# Side-chain changes in a minibinder against a SnoaL-like protein

The site on this SnoaL-like protein from Pseudomonadota poses a mixed chemical problem: leucine and valine side chains lie among charged and polar groups, mostly on helices and a loop. A binder has to cover nonpolar surface while leaving the nearby charges either paired or open to water.

Target sequence: MRPLLVATGLALAGSAWAQSGKLPADAVDGFHAALKRKDTGAALSHLDRGLVVFEFGTMDATVEAYALSHLPSDIDMAAVSDWKLQARRLGGSGNERWVLSTYRVTGKLPNGREIDQVTLETAIVRRVGDSFRIVHLHWSSDKSDFQSWAQAQQQRPAP

The starting design is a 64-residue minibinder with three helices: VDELIKEFTAGLADTVMENGGKSPEEIKDLLREYHREVMKEYGKDPEFKRRAEELLDRYLKLFN

Co-folded model of the target and the binder:
């Protein structure tokens, strides 16, 4: 079977505008900034082809699965909340690095409920050319009400 | 048809991942262009055509 993916290579060469991910944390911070501004294209551009996401007790095993499942709800969550970095630890070596982050996440949901939680993030990033891309994300939080709201949004298509 | 749809979906994702700096309208145009190119080779299969159009619509909605 002829791979369809090869057919897109020529059209993709013009996408190299100045979104820096030169340090491991830049990829993570760029991803969050893109989610916050609802920029789906920029958010996906920080991800590696081998992406696996763990959140809410589920796994998105590919970037394609994530894009069509949790990415829209992660954008909705980011758009209604403020993520303040509280602590960060970097590690790993060579082309595969890890970025461990603790955020205080606050906001007001569309239903009027206020959110104030701690969210832990594991990010594994891989160097691709001059920048890093995220190959793994795992989130957990100390409270469940933001997660419950987000899961309800994902599971209930709007009439 | 299922394997071909998986490859088409991956191509849509690649298109977006490689063009993150462009506007939503530019990205949507690139997605439509990719779909047109794939349909030139595989568009005669009505099941693939239908499913590919459904996937394209889902991707276009990600950009509003």
């Amino acid at each position: 079977m002829r791979p369809l993916l090869v057919a897109t290579g020529l059209a993709l060469a013009g996408s190299a505008w100045a979104q820096s991910g030169k340090l491991p944390a830049d990829a993570v911070d760029g991803f969050h900034a893109a989610l916050k501004r609802k920029d789906t294209g920029a958010a996906l551009s920080h991800l590696d082809r081998g992406l696996v996401v763990f959140e809410f007790g589920t796994m998105d095993a590919t970037v394609e699965a994530y894009a069509l499942s949790h990415l829209p709800s992660d954008i909705d969550m980011a758009a209604v909340s403020d993520w303040k970095l509280q602590a960060r630890r970097l590690g790993g070596s060579g082309n595969e690095r890890w970025v461990l982050s603790t955020y205080r996440v606050t906001g007001k949901l569309p239903n009027g409920r206020e959110i104030d939680q701690v969210t832990l993030e594991t990010a594994i990033v891989r160097r691709v050319g001059d920048s890093f891309r995220i190959v793994h994300l795992h989130w957990s939080s100390d409270k469940s009400d933001f997660q419950s709201w987000a899961q309800a949004q994902q599971q209930r298509p709007a009439p | 048809v299922d394997e071909l749809i998986k490859e088409f979906t991956a191509g849509l994702a690649d298109t977006v991942m490689e063009n993150g700096g462009k506007s939503p309208e530019e990205i949507k145009d690139l997605l439509r262009e990719y779909h047109r190119e794939v349909m030139k080779e595989y568009g005669k299969d009505p099941e693939f055509k239908r499913r590919a159009e459904e996937l394209l619509d889902r991707y276009l909605k990600l950009f509003n």

All structures and binding effects described here come from computation, not measurement. Each round makes one or more changes to the baseline, the best binder so far.

At the start, binder helix 1 places T9 and A13 against target E64, D14 in a salt bridge with target R49, and V16 against target L44. Binder M17 touches target L44, D48, R49 and V63. From helix 3, binder R58 and Y59 meet target L68, while binder L62 and F63 meet target T40.

## Round 1: F48->Y

The binder bearing F48->Y is predicted to perform like the baseline. The change adds a hydroxyl to a ring in helix 3, and neither ring keeps a lasting contact with the target. F48 stays.

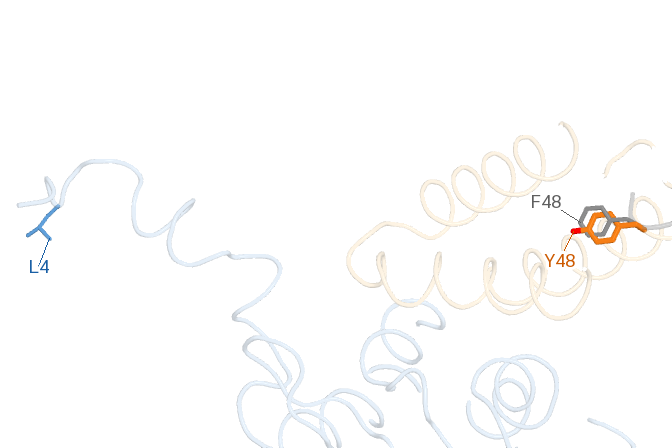
Binder F48->Y with target L4; in close-ups the old side chain is gray, the new one orange and target residues blue. Here and below, any dashes link polar atoms that lie close in one sampled model; the text goes by what most predictions agree on, which may be fewer bonds.

## Round 2: H35->Y + Y42->L

Checked in silico, H35->Y + Y42->L looks like a wash. Both positions lie in helix 2 and lack a regular target partner before and after. The binder shifts on the target without evident benefit, and the pair is not kept.

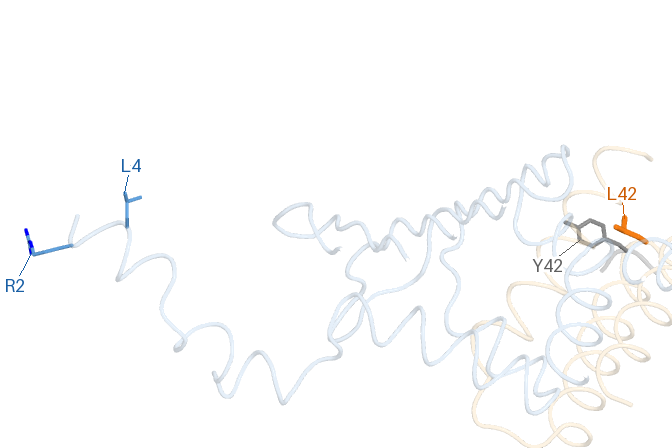
Binder Y42->L with target R2 and L4.

## Round 3: E7->W + K22->S

E7->W + K22->S leaves the predicted stability of the complex about unchanged. Charges are removed from helix 1 and the following loop, at positions that do not consistently engage the target in either form. The pose moves and binder L62 reaches target A67, but the baseline stands.

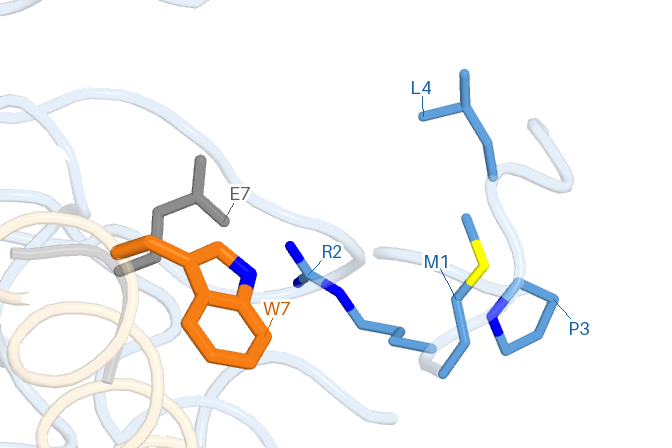
Binder E7->W with target M1, R2, P3 and L4.

## Round 4: M17->E + V38->S

The binder bearing M17->E + V38->S underperforms the baseline in prediction and is dropped. Binder M17 lies against target L44, D48, R49 and V63, whereas binder V38 in helix 2 has no regular partner. The variant cannot be placed reliably, so its contacts are unknown. A carboxylate plausibly suits this nonpolar, partly acidic patch poorly, although the two changes are not separated.

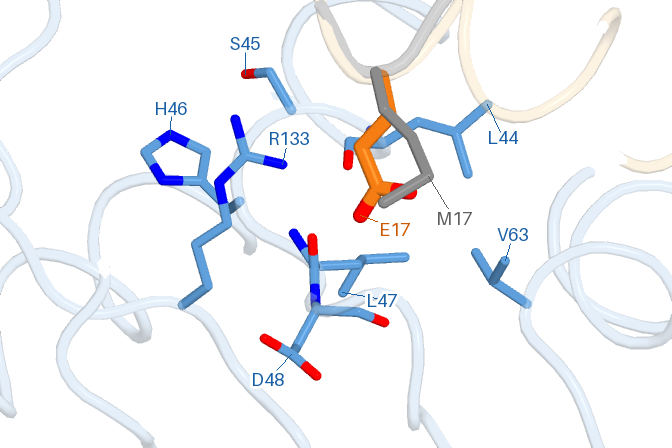
Binder M17->E, laid onto the earlier design's pose, with target L44, D48, V63 and R133.

## Round 5: D14->L

In silico, D14->L looks neutral. Leucine at this helix 1 position still rests against target R49 but cannot form the aspartate's salt bridge. Elsewhere, binder L4 gains target M1 and binder Y59 gains target A67. The salt bridge may be dispensable, or the added packing may offset its loss. D14 stays.

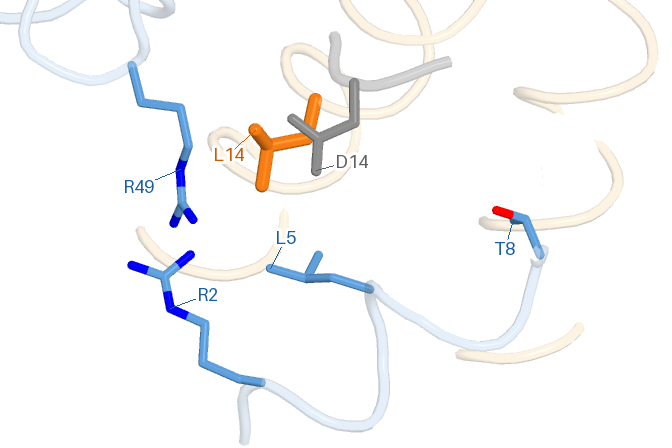
Binder D14->L with target R2, L5, T8 and R49.

## Round 6: L62->Y + F63->S

L62->Y + F63->S is predicted to destabilize the complex. Both original residues, at the end of helix 3, touch target T40, and binder L62 also makes a backbone hydrogen bond to it. The variant has no dependable placement and is discarded. Tyrosine may crowd the site, or serine may leave it uncovered, but neither change can be blamed alone.

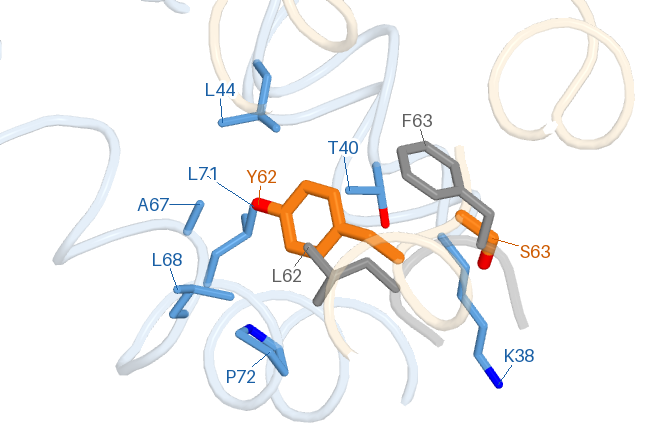
Binder L62->Y + F63->S, laid onto the earlier design's pose, with target T40, A67, L68 and P72.

## Round 7: V16->I

The binder bearing V16->I is predicted to outperform the baseline by a wide margin. Like valine, isoleucine at this helix 1 position meets target L44, and a backbone hydrogen bond appears between binder A10 and target R49. The extra carbon probably fills the space against the leucine more closely and may help seat the helix. V16->I is carried forward.

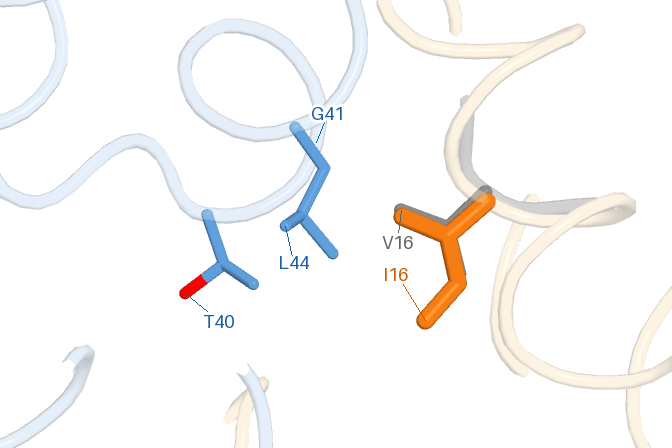
Binder V16->I with target T40, G41 and L44.

## Round 8: T9->Y + K61->F

Checked in silico, T9->Y + K61->F looks like a major downgrade and is not kept. Binder T9 in helix 1 sits against target E64, while binder K61 in helix 3 holds no lasting contact. No reliable pose emerges for the variant. A large ring may not fit where threonine does, though the second change could also contribute.

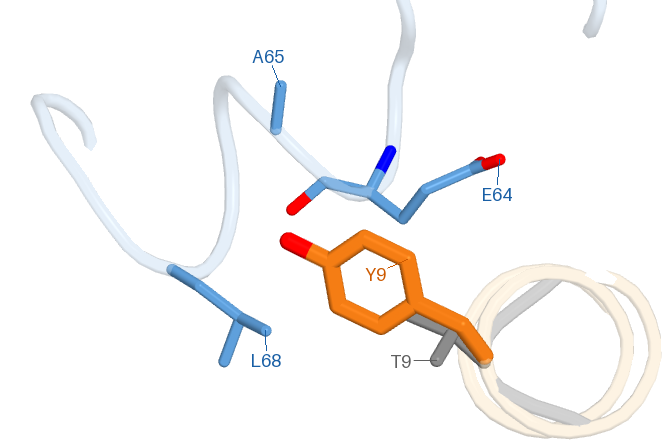
Binder T9->Y, laid onto the earlier design's pose, with target E64, A65 and L68.

## Round 9: F8->Y

F8->Y destabilizes the modelled complex, so F8 stays. The binder moves, yet neither ring at this helix 1 position has a persistent target partner. The contacts do not explain the loss.

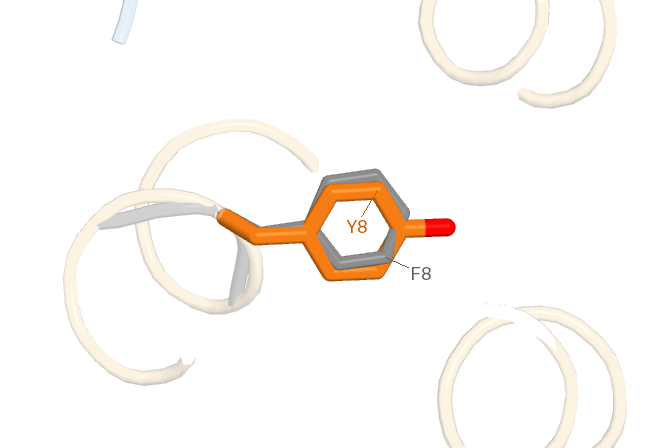
Binder F8->Y, with the old binder laid onto the new pose and no target residue close enough to draw.

## Round 10: M17->D

The binder bearing M17->D falls far below the baseline in prediction and is rejected. Methionine here spans target L44, D48, R49 and V63 and also makes a backbone hydrogen bond to target R133. With aspartate, the binding pose becomes uncertain. This single change isolates position 17: the short, charged side chain probably gives up nonpolar packing and may be repelled by target D48.

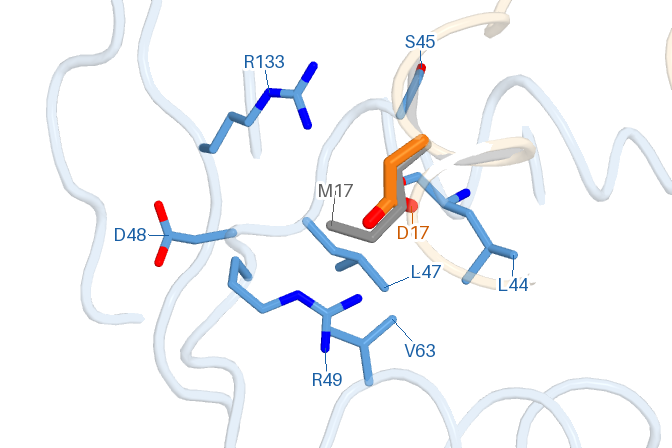
Binder M17->D, laid onto the earlier design's pose, with target L44, D48, R49, V63 and R133.

## Round 11: G21->N + K28->M

In silico, G21->N + K28->M looks like an upgrade. The pose shifts, but neither loop position 21 nor helix 2 position 28 steadily touches the target, before or after. Direct contacts therefore offer no explanation, and the credit belongs to the pair. Both changes join V16->I in the baseline.

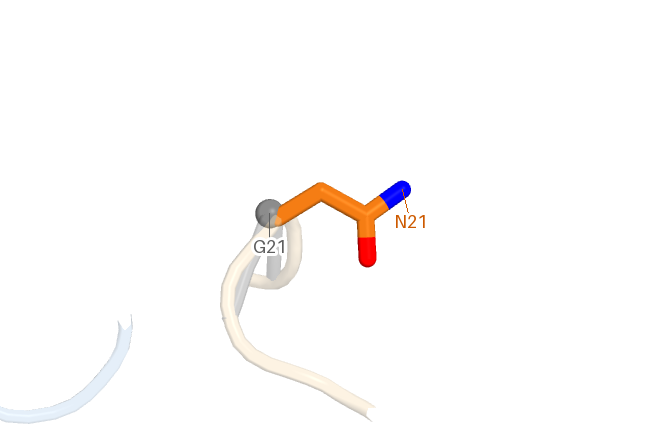
Binder G21->N, with no target residue close enough to draw.

## Round 12: A10->Y + Y59->M

A10->Y + Y59->M is predicted to destabilize the complex. Binder Y10 packs against and hydrogen-bonds to target R49, replacing alanine's backbone hydrogen bond, and binder M59 keeps the contact with target L68. Binder E18 gains a salt bridge to target R133 as binder M17 loses its backbone bond to that residue. Binder L62 also reaches target A67 and P72.

New contacts thus need not improve a design. The lost backbone bonds or the lost ring at position 59 may outweigh them, and neither change is kept.

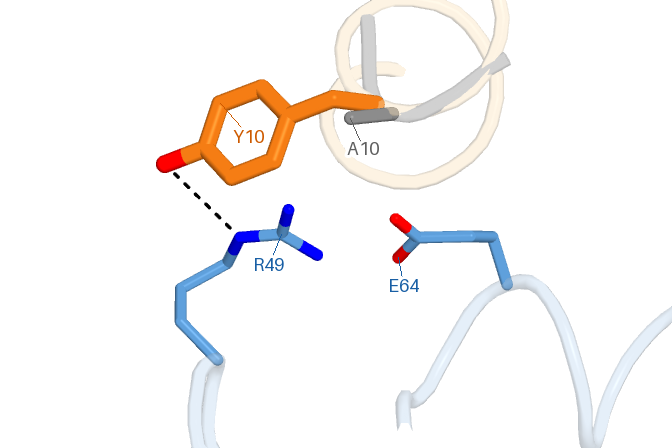
Binder A10->Y with target R49 and E64.

## Round 13: Y59->F

The binder bearing Y59->F is predicted to outperform the baseline. The helix 3 ring keeps target L68 and adds target E64, while the pose adjusts and binder L62 meets target A67. Without a hydroxyl that needs water or a bonding partner, the ring may settle more easily against the leucine and the glutamate's carbon chain. Y59->F is carried forward.

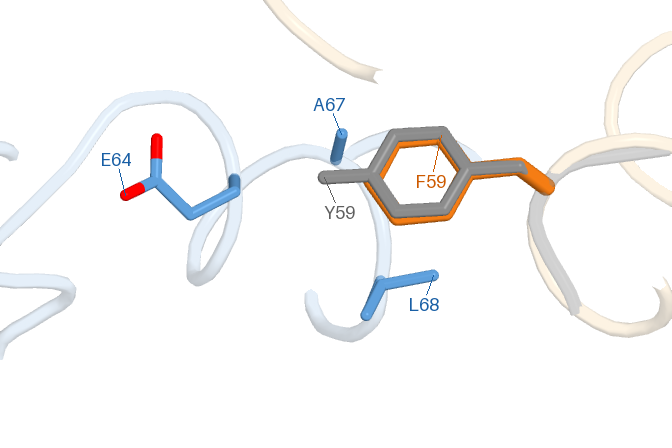
Binder Y59->F with target E64, A67 and L68, the old binder laid onto the new pose.

## Round 14: K22->N

Checked in silico, K22->N makes little difference. The pose shifts, but this loop position has no regular target partner with either side chain. As in round 3, its positive charge appears unimportant. K22 stays.

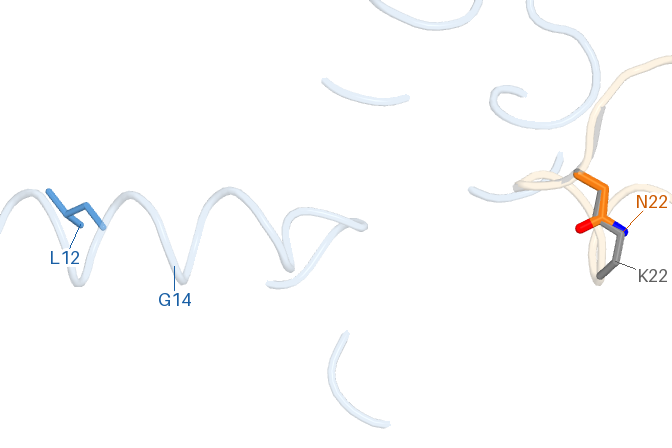
Binder K22->N with target L12 and G14.

## Round 15: A13->H + M17->Y

A13->H + M17->Y strongly destabilizes the modelled complex and is discarded. In the baseline, binder A13 meets target E64, and binder M17, one turn along, covers target L44, D48, R49 and V63. The variant cannot be positioned with confidence. Rigid rings on this face may hold helix 1 away from the target, though the share of each is unknown.

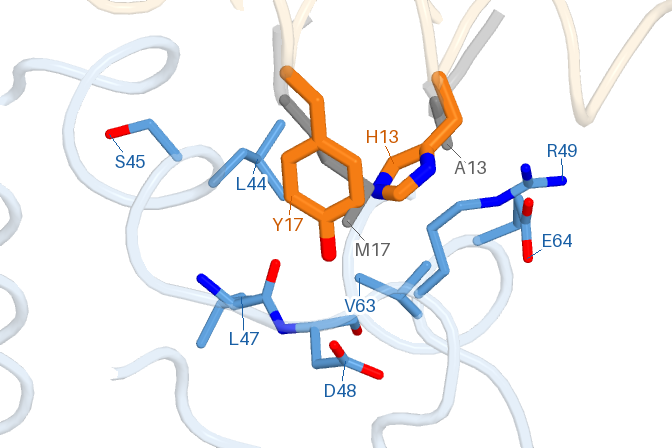
Binder A13->H + M17->Y with target L44, D48, R49, V63 and E64.

## Round 16: Y42->H

The binder bearing Y42->H is predicted to match the baseline, which is retained. Neither residue holds a target contact from helix 2. Together with the leucine in round 2, this suggests a tolerant position.

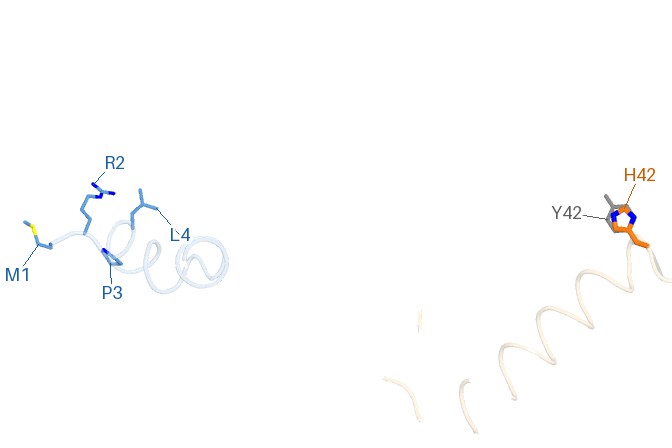
Binder Y42->H with target M1, R2, P3 and L4.

## Round 17: M17->S

In silico, M17->S looks like a severe downgrade. Serine keeps target L44 but loses target D48, R49 and V63. As the binder shifts, its A10 loses the backbone hydrogen bond to target R49 and its F59 leaves target E64. Serine is uncharged, so repulsion cannot account for every loss at position 17. A need for a long, flexible, nonpolar side chain fits all the variants tried, and M17 stays.

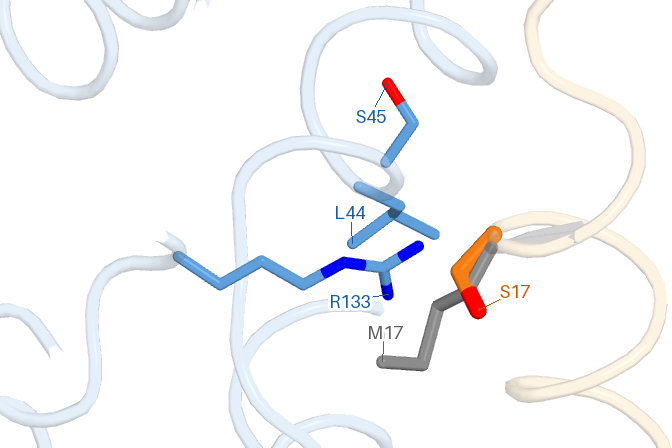
Binder M17->S with target L44, S45 and R133, the old binder laid onto the new pose.

## Round 18: R36->E + N64->Q

R36->E + N64->Q leaves the modelled complex about as stable as before. One change reverses a charge in helix 2 and the other lengthens the C-terminal side chain. Neither position engages the target consistently in either form, and the pair is not adopted.

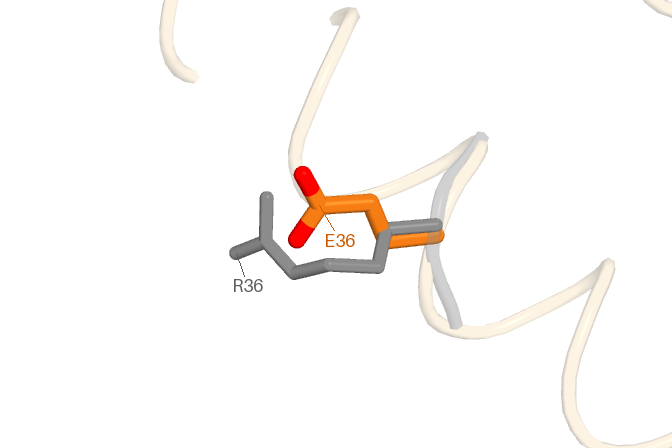
Binder R36->E, with no target residue close enough to draw.

## V16->I + G21->N + K28->M + Y59->F

The best design overall carries these four changes. It is predicted to bind far better than the start, and its interface is modelled with confidence.

Final sequence: VDELIKEFTAGLADTIMENGNKSPEEIMDLLREYHREVMKEYGKDPEFKRRAEELLDRFLKLFN

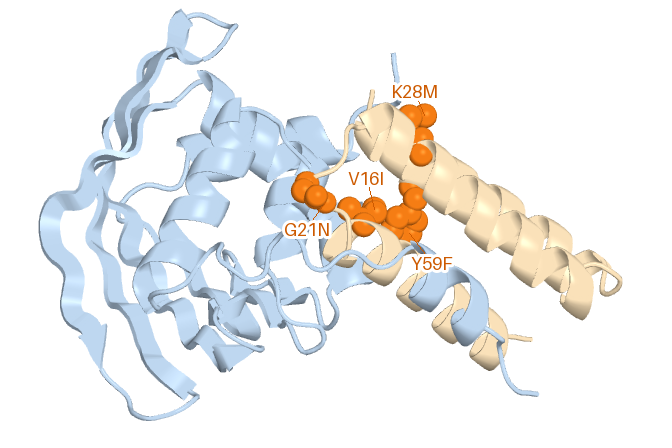
The whole final complex, with the target pale blue, the binder pale orange and the side chains of V16->I + G21->N + K28->M + Y59->F as orange spheres.

## What this target wants from a binder

The predictions favor closely fitted nonpolar side chains on binder helices 1 and 3. Position 17 does best with methionine, which reaches across target L44, D48, R49 and V63. Binder position 16 prefers isoleucine to valine against target L44, and binder position 59 prefers phenylalanine to tyrosine against target E64 and L68.

Around these, the favored binder keeps small T9 and A13 against target E64, and A10 and D14 bonded to target R49, although leucine serves about as well at binder position 14. Its R58 meets target L68, and its hydrophobic L62 and F63 together cover target T40, A67 and P72. Binder N21 and M28 are favored as a pair, for reasons the contacts do not reveal.

The predictions argue most clearly against short polar or acidic residues at binder position 17, and also against tyrosine at position 8. Rings at binder positions 9, 13 and 17 are suspect, as are A10->Y + Y59->M and L62->Y + F63->S, but that evidence comes only from paired changes.